# Side-chain changes in a minibinder against a Streptomyces YbaB/EbfC protein

The starting binder covered a largely nonpolar surface formed by two helical stretches of its target, a YbaB/EbfC family nucleoid-associated protein from Streptomyces. The binder was a 63-residue miniprotein with three helices. All structures and binding outcomes described here were predicted from models of the complex, and none was measured.

Target sequence: MPERESVDFTSLAVQAQQMQDRLSEVQADMAAVEAVGHGGGGLVTATVSGEGRLVALRMDPSVIDPADPETLTDMIIAAVDGAHLAVAKERLKHMTDVTDSIGGIVDRLHRSTSDAGPGVTPVFPSRRERPSAARPTRRQR

Starting binder sequence: SPSMSFSEFLEILLNASEEEQERKVEDYTERYYEELLSPYGNEEVISEVIQTIRKYLLMFINL

This is the structural model for those sequences.
């Protein structure tokens, strides 16, 4: 019948559940991750958790100079940026196989749906009960 | 938000500001939900796929 009905929903449901399980494992693994960044040649160190929180900041007293606070703040920013980068690298390592799996699903579904009505009509935004993505954009903590 | 491949969307997401990333995730997943529902009608499975994609994307930018 229609070729667009070749999607195997049973297999897709299994794959979605498997990927949800993998994402839960990644989230649990990342909760235990901490990474360190350095500034000032190591005289300032920052530790960031896998959840992105700054959990420690250490500095050698020699970098504390009331006459030159800008140098210290630059070293702190560098340490914090380096720590965030290190966490991001760990996150990417944990997520690599999930990224490939999700990309494959999205690409398969796009091929199945894009044939009969490519229409130049944008489908976005159509009807939307825009889910109120209850995202606290303001960190409170 | 033009239609695009998943890897193209990830690149856009990585280059967006933190304030824009969450909105882009919500817009992408809502649009994709509507696209998937329209031709198939299997809402339960499609909802699970979309929830999985959304969870991945939120972990990608907020973890």
């Amino acid at each position: 019948m229609p070729e667009r009905e070749s999607v195997d929903f049973t297999s897709l449901a299994v794959q979605a559940q498997q990927m949800q399980d993998r994402l839960s494992e990644v989230q649990a693994d990342m909760a235990a991750v901490e990474a360190v960044g350095h500034g000032g040649g190591g005289l300032v160190t920052a530790t960031v958790s896998g959840e992105g929180r700054l959990v420690a900041l250490r500095m050698d007293p020699s970098v504390i100079d009331p006459a030159d606070p800008e140098t210290l703040t630059d070293m702190i920013i560098a340490a914090v940026d380096g720590a965030h980068l290190a966490v991001a690298k760990e996150r990417l390592k944990h997520m690599t196989d999930v990224t490939d799996s999700i990309g494959g699903i999205v690409d398969r579904l796009h091929r199945s749906t894009s044939d009969a009505g490519p229409g130049v009509t944008p489908v976005f935004p159509s009807r939307r009960e825009r889910p109120s993505a209850a995202r606290p954009t303001r960190r409170q903590r | 938000s033009p239609s695009m491949s998943f890897s193209e969307f990830l690149e856009i997401l990585l280059n967006a500001s933190e304030e824009e990333q969450e909105r882009k995730v919500e817009d992408y997943t809502e649009r994709y939900y509507e696209e998937l529902l329209s031709p198939y009608g299997n809402e339960e499975v499609i909802s699970e796929v979309i929830q999985t994609i959304r969870k991945y994307l939120l972990m990608f930018i907020n973890l």

Binder helix 3 ran along the target from Phe9 to Gln27 and also reached the stretch from Leu92 to Ile102. Binder helices 1 and 2 met the surface around target Val106. Each design was made by mutating the working design, the best binder so far, and was compared with it.

1. Tyr32→Leu, in binder helix 2, was predicted to strengthen binding. The tyrosine had rested against target Val106 and His110 and formed a hydrogen bond to the Val106 backbone. Leucine kept only the His110 contact as the binder shifted. A smaller nonpolar side chain may have allowed a better fit, although the contacts alone did not explain the gain. This became the working design.

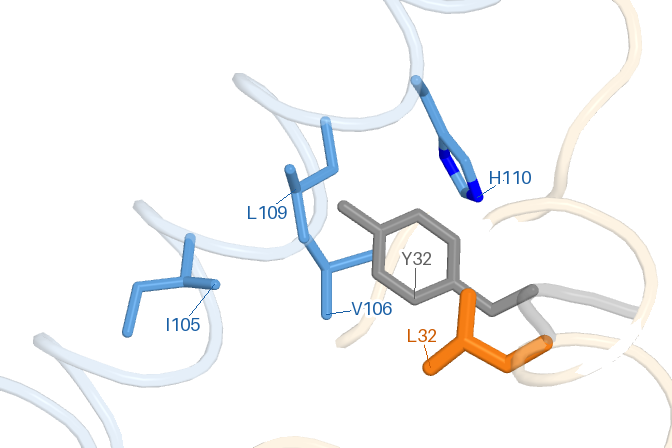
Tyr32→Leu beside target Ile105, Val106, Leu109 and His110, with the old side chain in gray, the new one in orange and target residues in blue. In every panel, a dashed line is a polar contact in that particular model; some don't hold up in repeat predictions, and the text doesn't count them.

2. With Thr52→Val + Phe60→Leu, both in helix 3, computed binding went up. Valine gave up threonine's hydrogen bond to target Gln20, stayed against Met19 and Gln20, and added Ala16. Binder residue 60 exchanged target Leu92 for Met95 as the binder moved. Replacing a hydroxyl with a methyl plausibly suited the nonpolar surroundings of position 52, but neither mutation was tested alone. Both were carried forward.

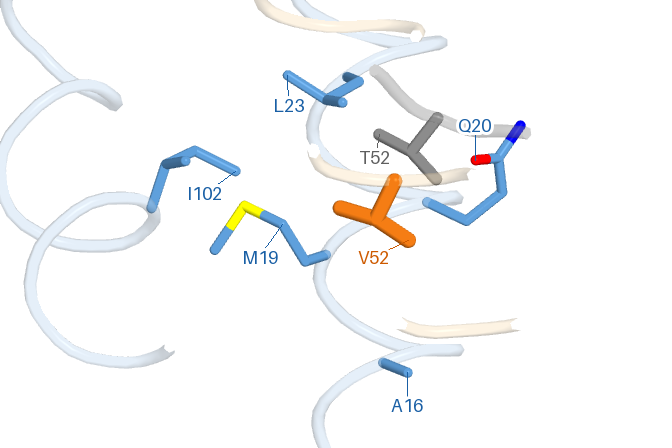
Thr52→Val among target Ala16, Met19, Gln20, Leu23 and Ile102.

3. Leu10→Lys, in helix 1, left computed binding about the same. Leucine had only grazed target Thr99, whereas lysine lay against it in a shifted complex. Lysine's long carbon chain can supply such contact despite its charged tip, but this brought no evident benefit, and leucine was retained.

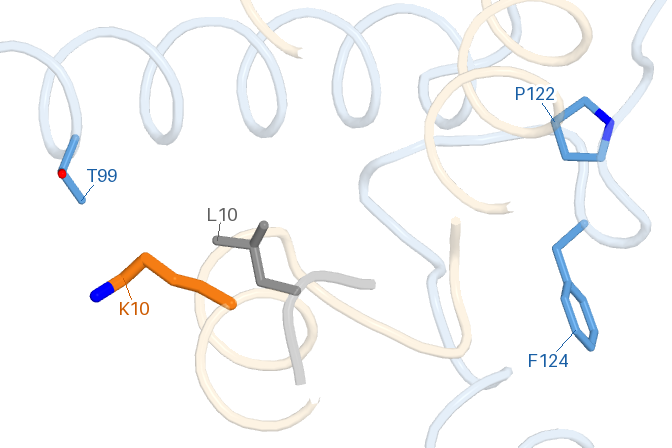
Leu10→Lys with target Thr99, Pro122 and Phe124.

4. Val52→Ile, in helix 3, was predicted to weaken binding. Both side chains touched target Ala16, Met19 and Gln20, so the extra carbon found no new partner, and the binder shifted. The space between the helices may already have been filled by valine, which stayed in the working design.

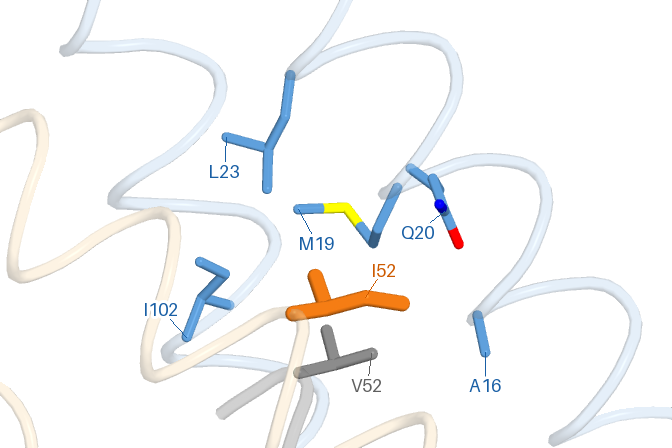
Val52→Ile among target Ala16, Met19, Gln20, Leu23 and Ile102.

5. After Val45→Glu, in helix 3, computed binding went down sharply. Valine had sat against target Phe9, Leu12 and Ala13, while the glutamate variant could not be placed reliably on the target. Burying a charge is costly, and this nonpolar patch probably offered nothing in compensation. The mutation was dropped.

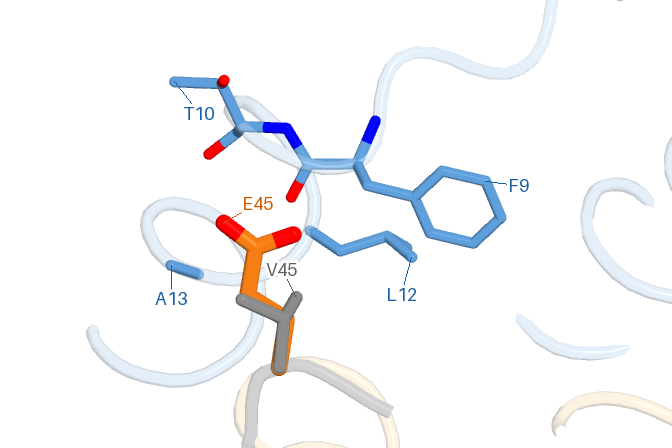
Val45→Glu with target Phe9, Thr10, Leu12 and Ala13.

6. Phe6→Asn, in helix 1, was predicted to weaken binding greatly. The phenyl ring had covered target Ile102, Gly103 and Val106, but asparagine made no lasting contact and the binder moved. Glycine leaves a hollow on a helix that a ring can occupy, and a short polar amide was probably a poor substitute. Phenylalanine was kept.

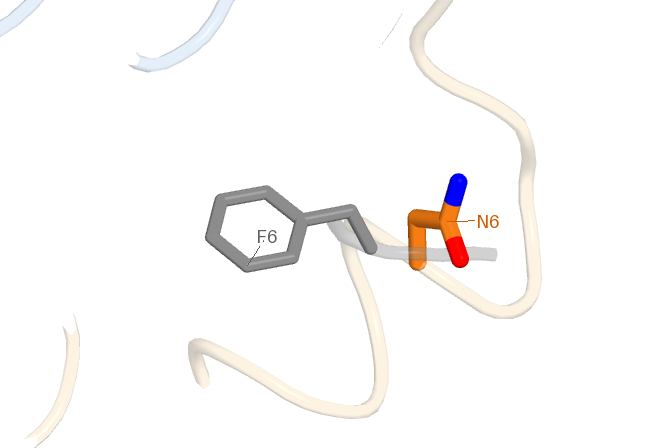
Phe6→Asn, with the old binder laid onto the new pose and no target residue near enough to draw.

7. Asn42→Phe + Tyr56→Glu, in the loop before helix 3 and in that helix, sent computed binding far down. The binder adopted a different placement. Its residue 42 left target Phe9 for Leu12, Gln15, Ala16, Met19 and Leu109. Binder Tyr56 had touched target Leu23, Met95, Val98, Thr99 and Ile102, whereas glutamate met Met30 and Leu92 and formed a salt bridge with Arg91. Either the new ring or a charge in a mostly nonpolar site could have caused the rearrangement, and neither was kept.

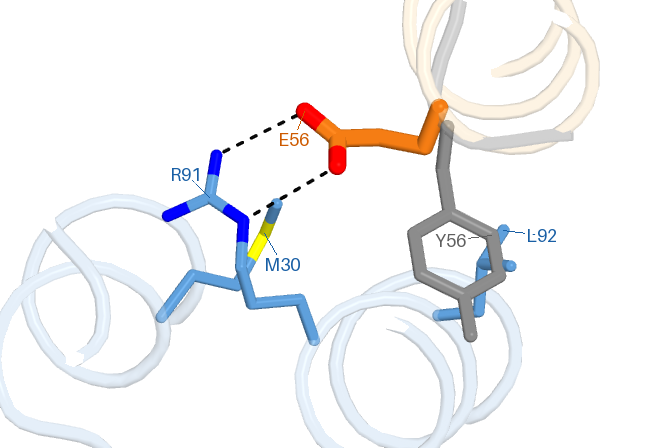
Tyr56→Glu with target Met30, Arg91 and Leu92, the old binder laid onto the new pose.

8. Leu14→Ala + Glu48→Gly, in helices 1 and 3, made little difference to computed binding. Glycine lost glutamate's faint contact with target Ala13 and Ala16. In the shifted complex, alanine reached target Pro122 and Phe124, where leucine had lacked a regular partner. Binder Leu13 and Glu18 also met target Phe124 and Arg127, respectively. These contacts with the target's tail brought no net advantage, and the working design stood.

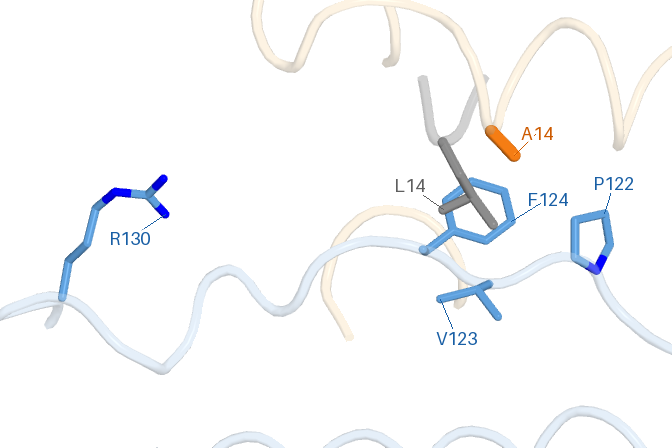
Leu14→Ala near target Pro122, Val123, Phe124 and Arg130.

9. With Glu11→Trp, in helix 1, computed binding held level. Neither side chain engaged the target consistently, and binder Leu32 lost a contact it had by then made with target Val106. The large ring apparently had no surface to cover, and it was not adopted.

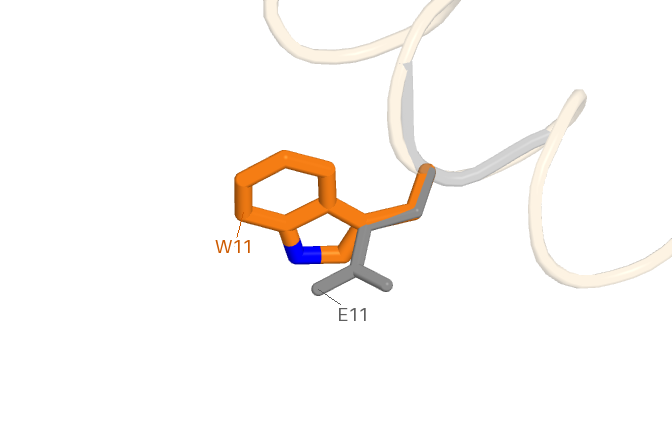
Glu11→Trp, with the old binder laid onto the new pose and no target residue close enough to show.

10. Gln21→Arg, in helix 2, had no clear effect on predicted binding. The binder shifted, but arginine, like glutamine, found no stable partner on the target. The added charge probably lay outside the interface, and glutamine stayed.

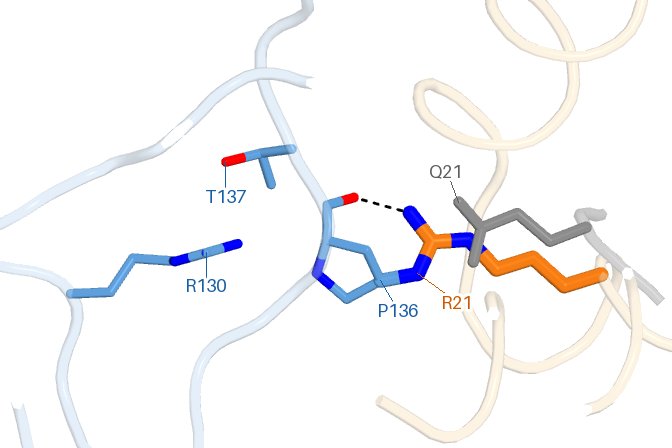
Gln21→Arg with target Arg130, Pro136 and Thr137.

11. Pro39→Arg, in helix 2, left computed binding essentially unchanged. Proline had leaned on target Thr113, whereas arginine formed a hydrogen bond to the backbone of target His110 as the binder moved. One modest interaction may simply have replaced another, and the mutation was set aside.

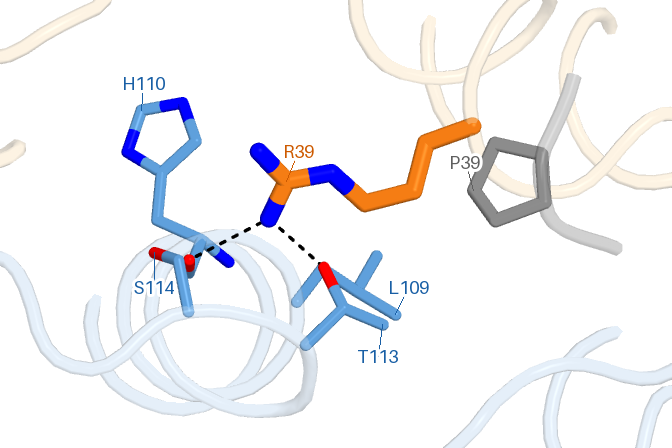
Pro39→Arg beside target Leu109, His110, Thr113 and Ser114.

12. Tyr40→Phe + Val52→Arg, in helices 2 and 3, was predicted to weaken binding severely. No dependable arrangement of the complex emerged. Tyrosine had touched target Val7, Phe9, Leu109, Ser112 and Thr113, with hydrogen bonds to Ser112 and the Leu109 backbone. Phenylalanine removed its hydroxyl, while arginine put bulk and charge where valine had met target Ala16, Met19 and Gln20. Design 4 made crowding at position 52 a plausible cause, but the effects could not be separated. Both mutations were discarded.

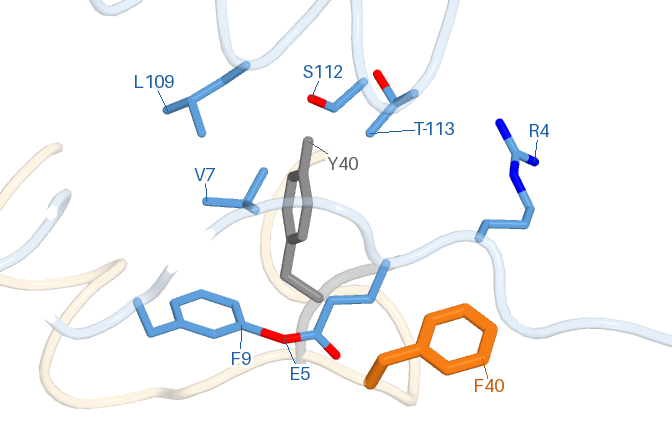
Tyr40→Phe, laid onto the earlier design's pose, with target residues including Val7, Phe9, Leu109, Ser112 and Thr113.

13. On making Val45→Asn, in helix 3, computed binding went down. Asparagine kept target Phe9 but lost Leu12 and Ala13. The binder shifted, and its Tyr40 lost the hydrogen bond to the target Leu109 backbone. Although close to valine in size, the amide was probably too polar for this patch, and valine remained.

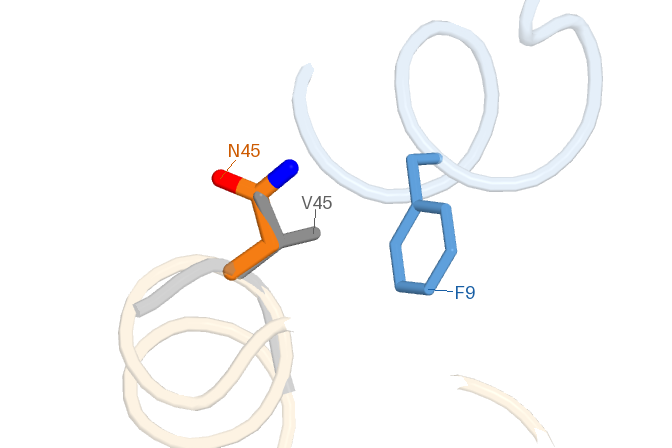
Val45→Asn beside target Phe9, the old binder laid onto the new pose.

14. Val45→Tyr, at the same position, lowered computed binding steeply. Tyrosine touched target Phe9 and Ala13 but not Leu12, and the displaced binder again lost the hydrogen bond from its Tyr40 to target Leu109. Taken with glutamate and asparagine, this suggested that the site needed a side chain both compact and nonpolar. The working design kept valine.

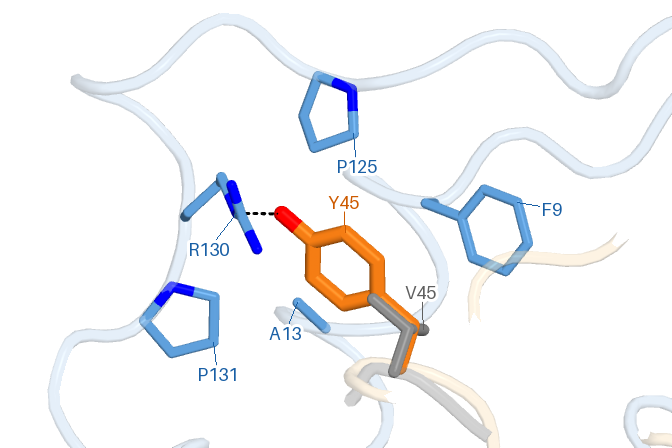
Val45→Tyr with target Phe9, Ala13, Pro125, Arg130 and Pro131, the old binder laid onto the new pose.

15. With Tyr56→Ala, in helix 3, computed binding went up. Tyrosine had spanned target Leu23, Met95, Val98, Thr99 and Ile102 and hydrogen-bonded to Thr99, while alanine touched only Leu23. As the binder resettled, its Phe6 and Leu10 reached target Thr99, and its Ile46 met target Phe9. Binder Tyr40 lost its hydrogen bond to target Leu109, and binder Val52 and Met59 left target Ala16 and Gln27, respectively. Removing the ring may have allowed better seating overall, without the charge introduced in design 7. This became the working design.

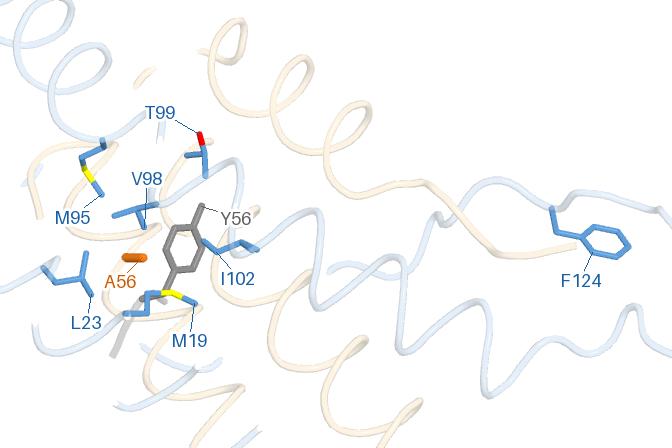
Tyr56→Ala among target residues including Leu23, Met95, Val98, Thr99 and Ile102.

16. Met59→Ile, late in helix 3, was predicted to weaken binding. Isoleucine kept target Leu23 and Met95, traded Val26 for Gln27, and lacked the hydrogen bond from methionine's backbone to target Arg91. In the shifted complex, binder Leu60 left target Leu92, and binder Asn62 lost its contact and hydrogen bond with Arg91. New contacts from binder Leu63 to target Met30, Arg91 and Leu92 did not compensate. Flexible methionine probably fitted better than branched isoleucine, and it was retained.

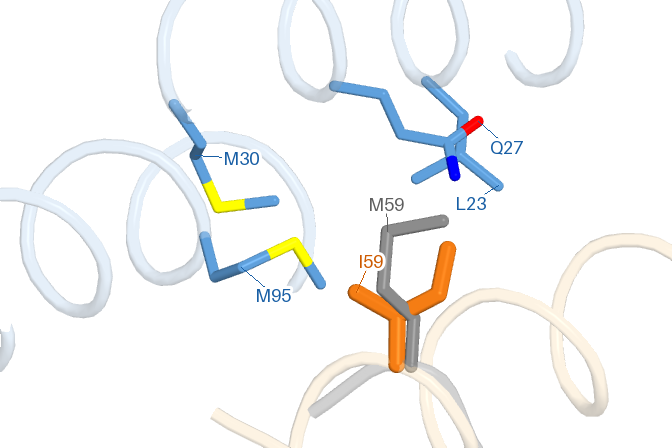
Met59→Ile with target Leu23, Gln27, Met30 and Met95, the old binder laid onto the new pose.

17. Met4→Ile + Ile53→Phe, in the opening loop and helix 3, left predicted binding about where it was. Binder residue 4 lost a glancing contact with target His110. Phenylalanine kept target Ile102 and added Met19, Ile105 and Val106. The binder shifted, its Lys55 gaining a hydrogen bond to target Gln20 and its Phe6 losing target Val106. Gains and losses may have cancelled, and neither mutation was carried forward.

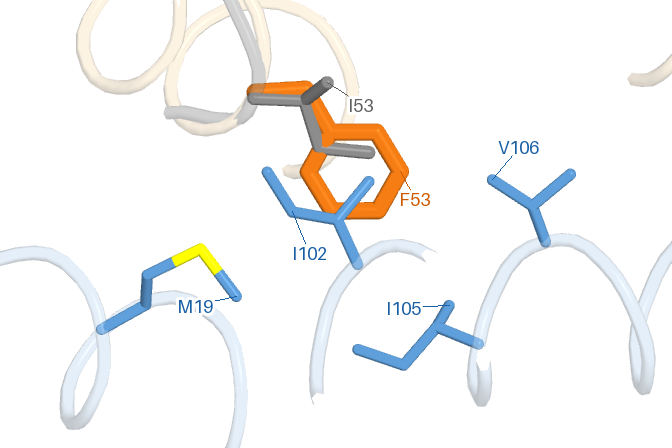
Ile53→Phe among target Met19, Ile102, Ile105 and Val106.

18. After Asp27→Glu, in helix 2, computed binding was much the same. The binder moved, but neither acidic side chain held a contact with the target. Extra length with the same charge apparently mattered little here, so aspartate stayed.

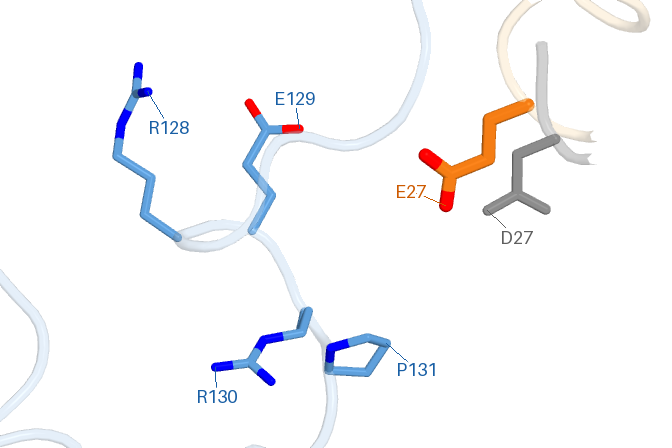
Asp27→Glu with target Arg128, Glu129, Arg130 and Pro131.

19. Lys24→His, in helix 2, produced no appreciable change in computed binding. Neither residue had a persistent target partner. As the complex adjusted, binder Tyr40 gained contact with target Leu109 and Ser112, while binder Val52 lost target Gln20. These indirect changes seemed to balance, and the working design was unchanged.

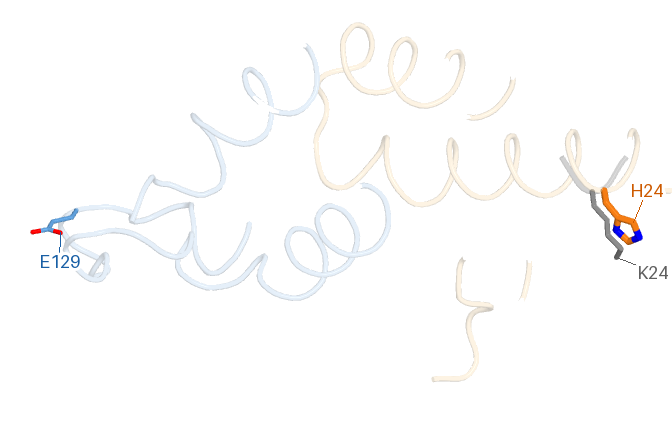
Lys24→His with target Glu129.

The best binder overall was design 15, which carried Tyr32→Leu + Thr52→Val + Tyr56→Ala + Phe60→Leu. It was predicted to bind far more strongly than the starting binder, and its interface was modelled with confidence.

Final binder sequence: SPSMSFSEFLEILLNASEEEQERKVEDYTERLYEELLSPYGNEEVISEVIQVIRKALLMLINL

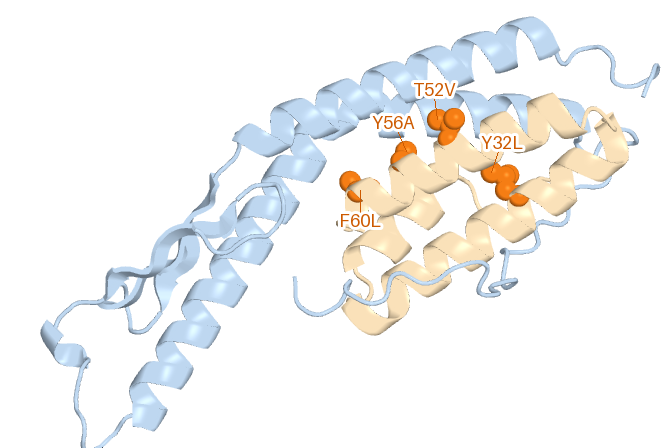
The whole final complex, with the target in pale blue, the binder in pale orange and the side chains that differ from the start as orange spheres.

Against this target, the predictions favored a nonpolar face on binder helix 3, with each side chain sized to its site. Position 45 did best with a compact valine against target Phe9 and Ala13. Position 52 preferred valine to isoleucine beside target Met19 and Gln20, and position 56 preferred alanine to tyrosine beside target Leu23. Flexible methionine suited position 59, among target Leu23, Val26 and Met95. Binder Leu60 covered target Leu92 and Met95, although its contribution was never separated from that of binder Val52.

On the other binder helices, the predictions favored phenylalanine at position 6, over target Ile102, Gly103 and Val106, and leucine at position 32. The final model also had polar links from binder Glu34, Glu35 and Asn62 to target Arg130, His110 and Arg91, respectively, but their value was not tested directly.

The predictions argued against charged, polar or bulky residues at binder position 45, a small polar residue at 6, extra bulk at 52 and branching near the backbone at 59. Charges at 52 and 56 were also suspect, though each was tried only alongside another mutation. Changes away from the interface did little, and added contacts or hydrogen bonds were a poor guide to computed binding, which appeared to depend more on how well the nonpolar surfaces fitted together.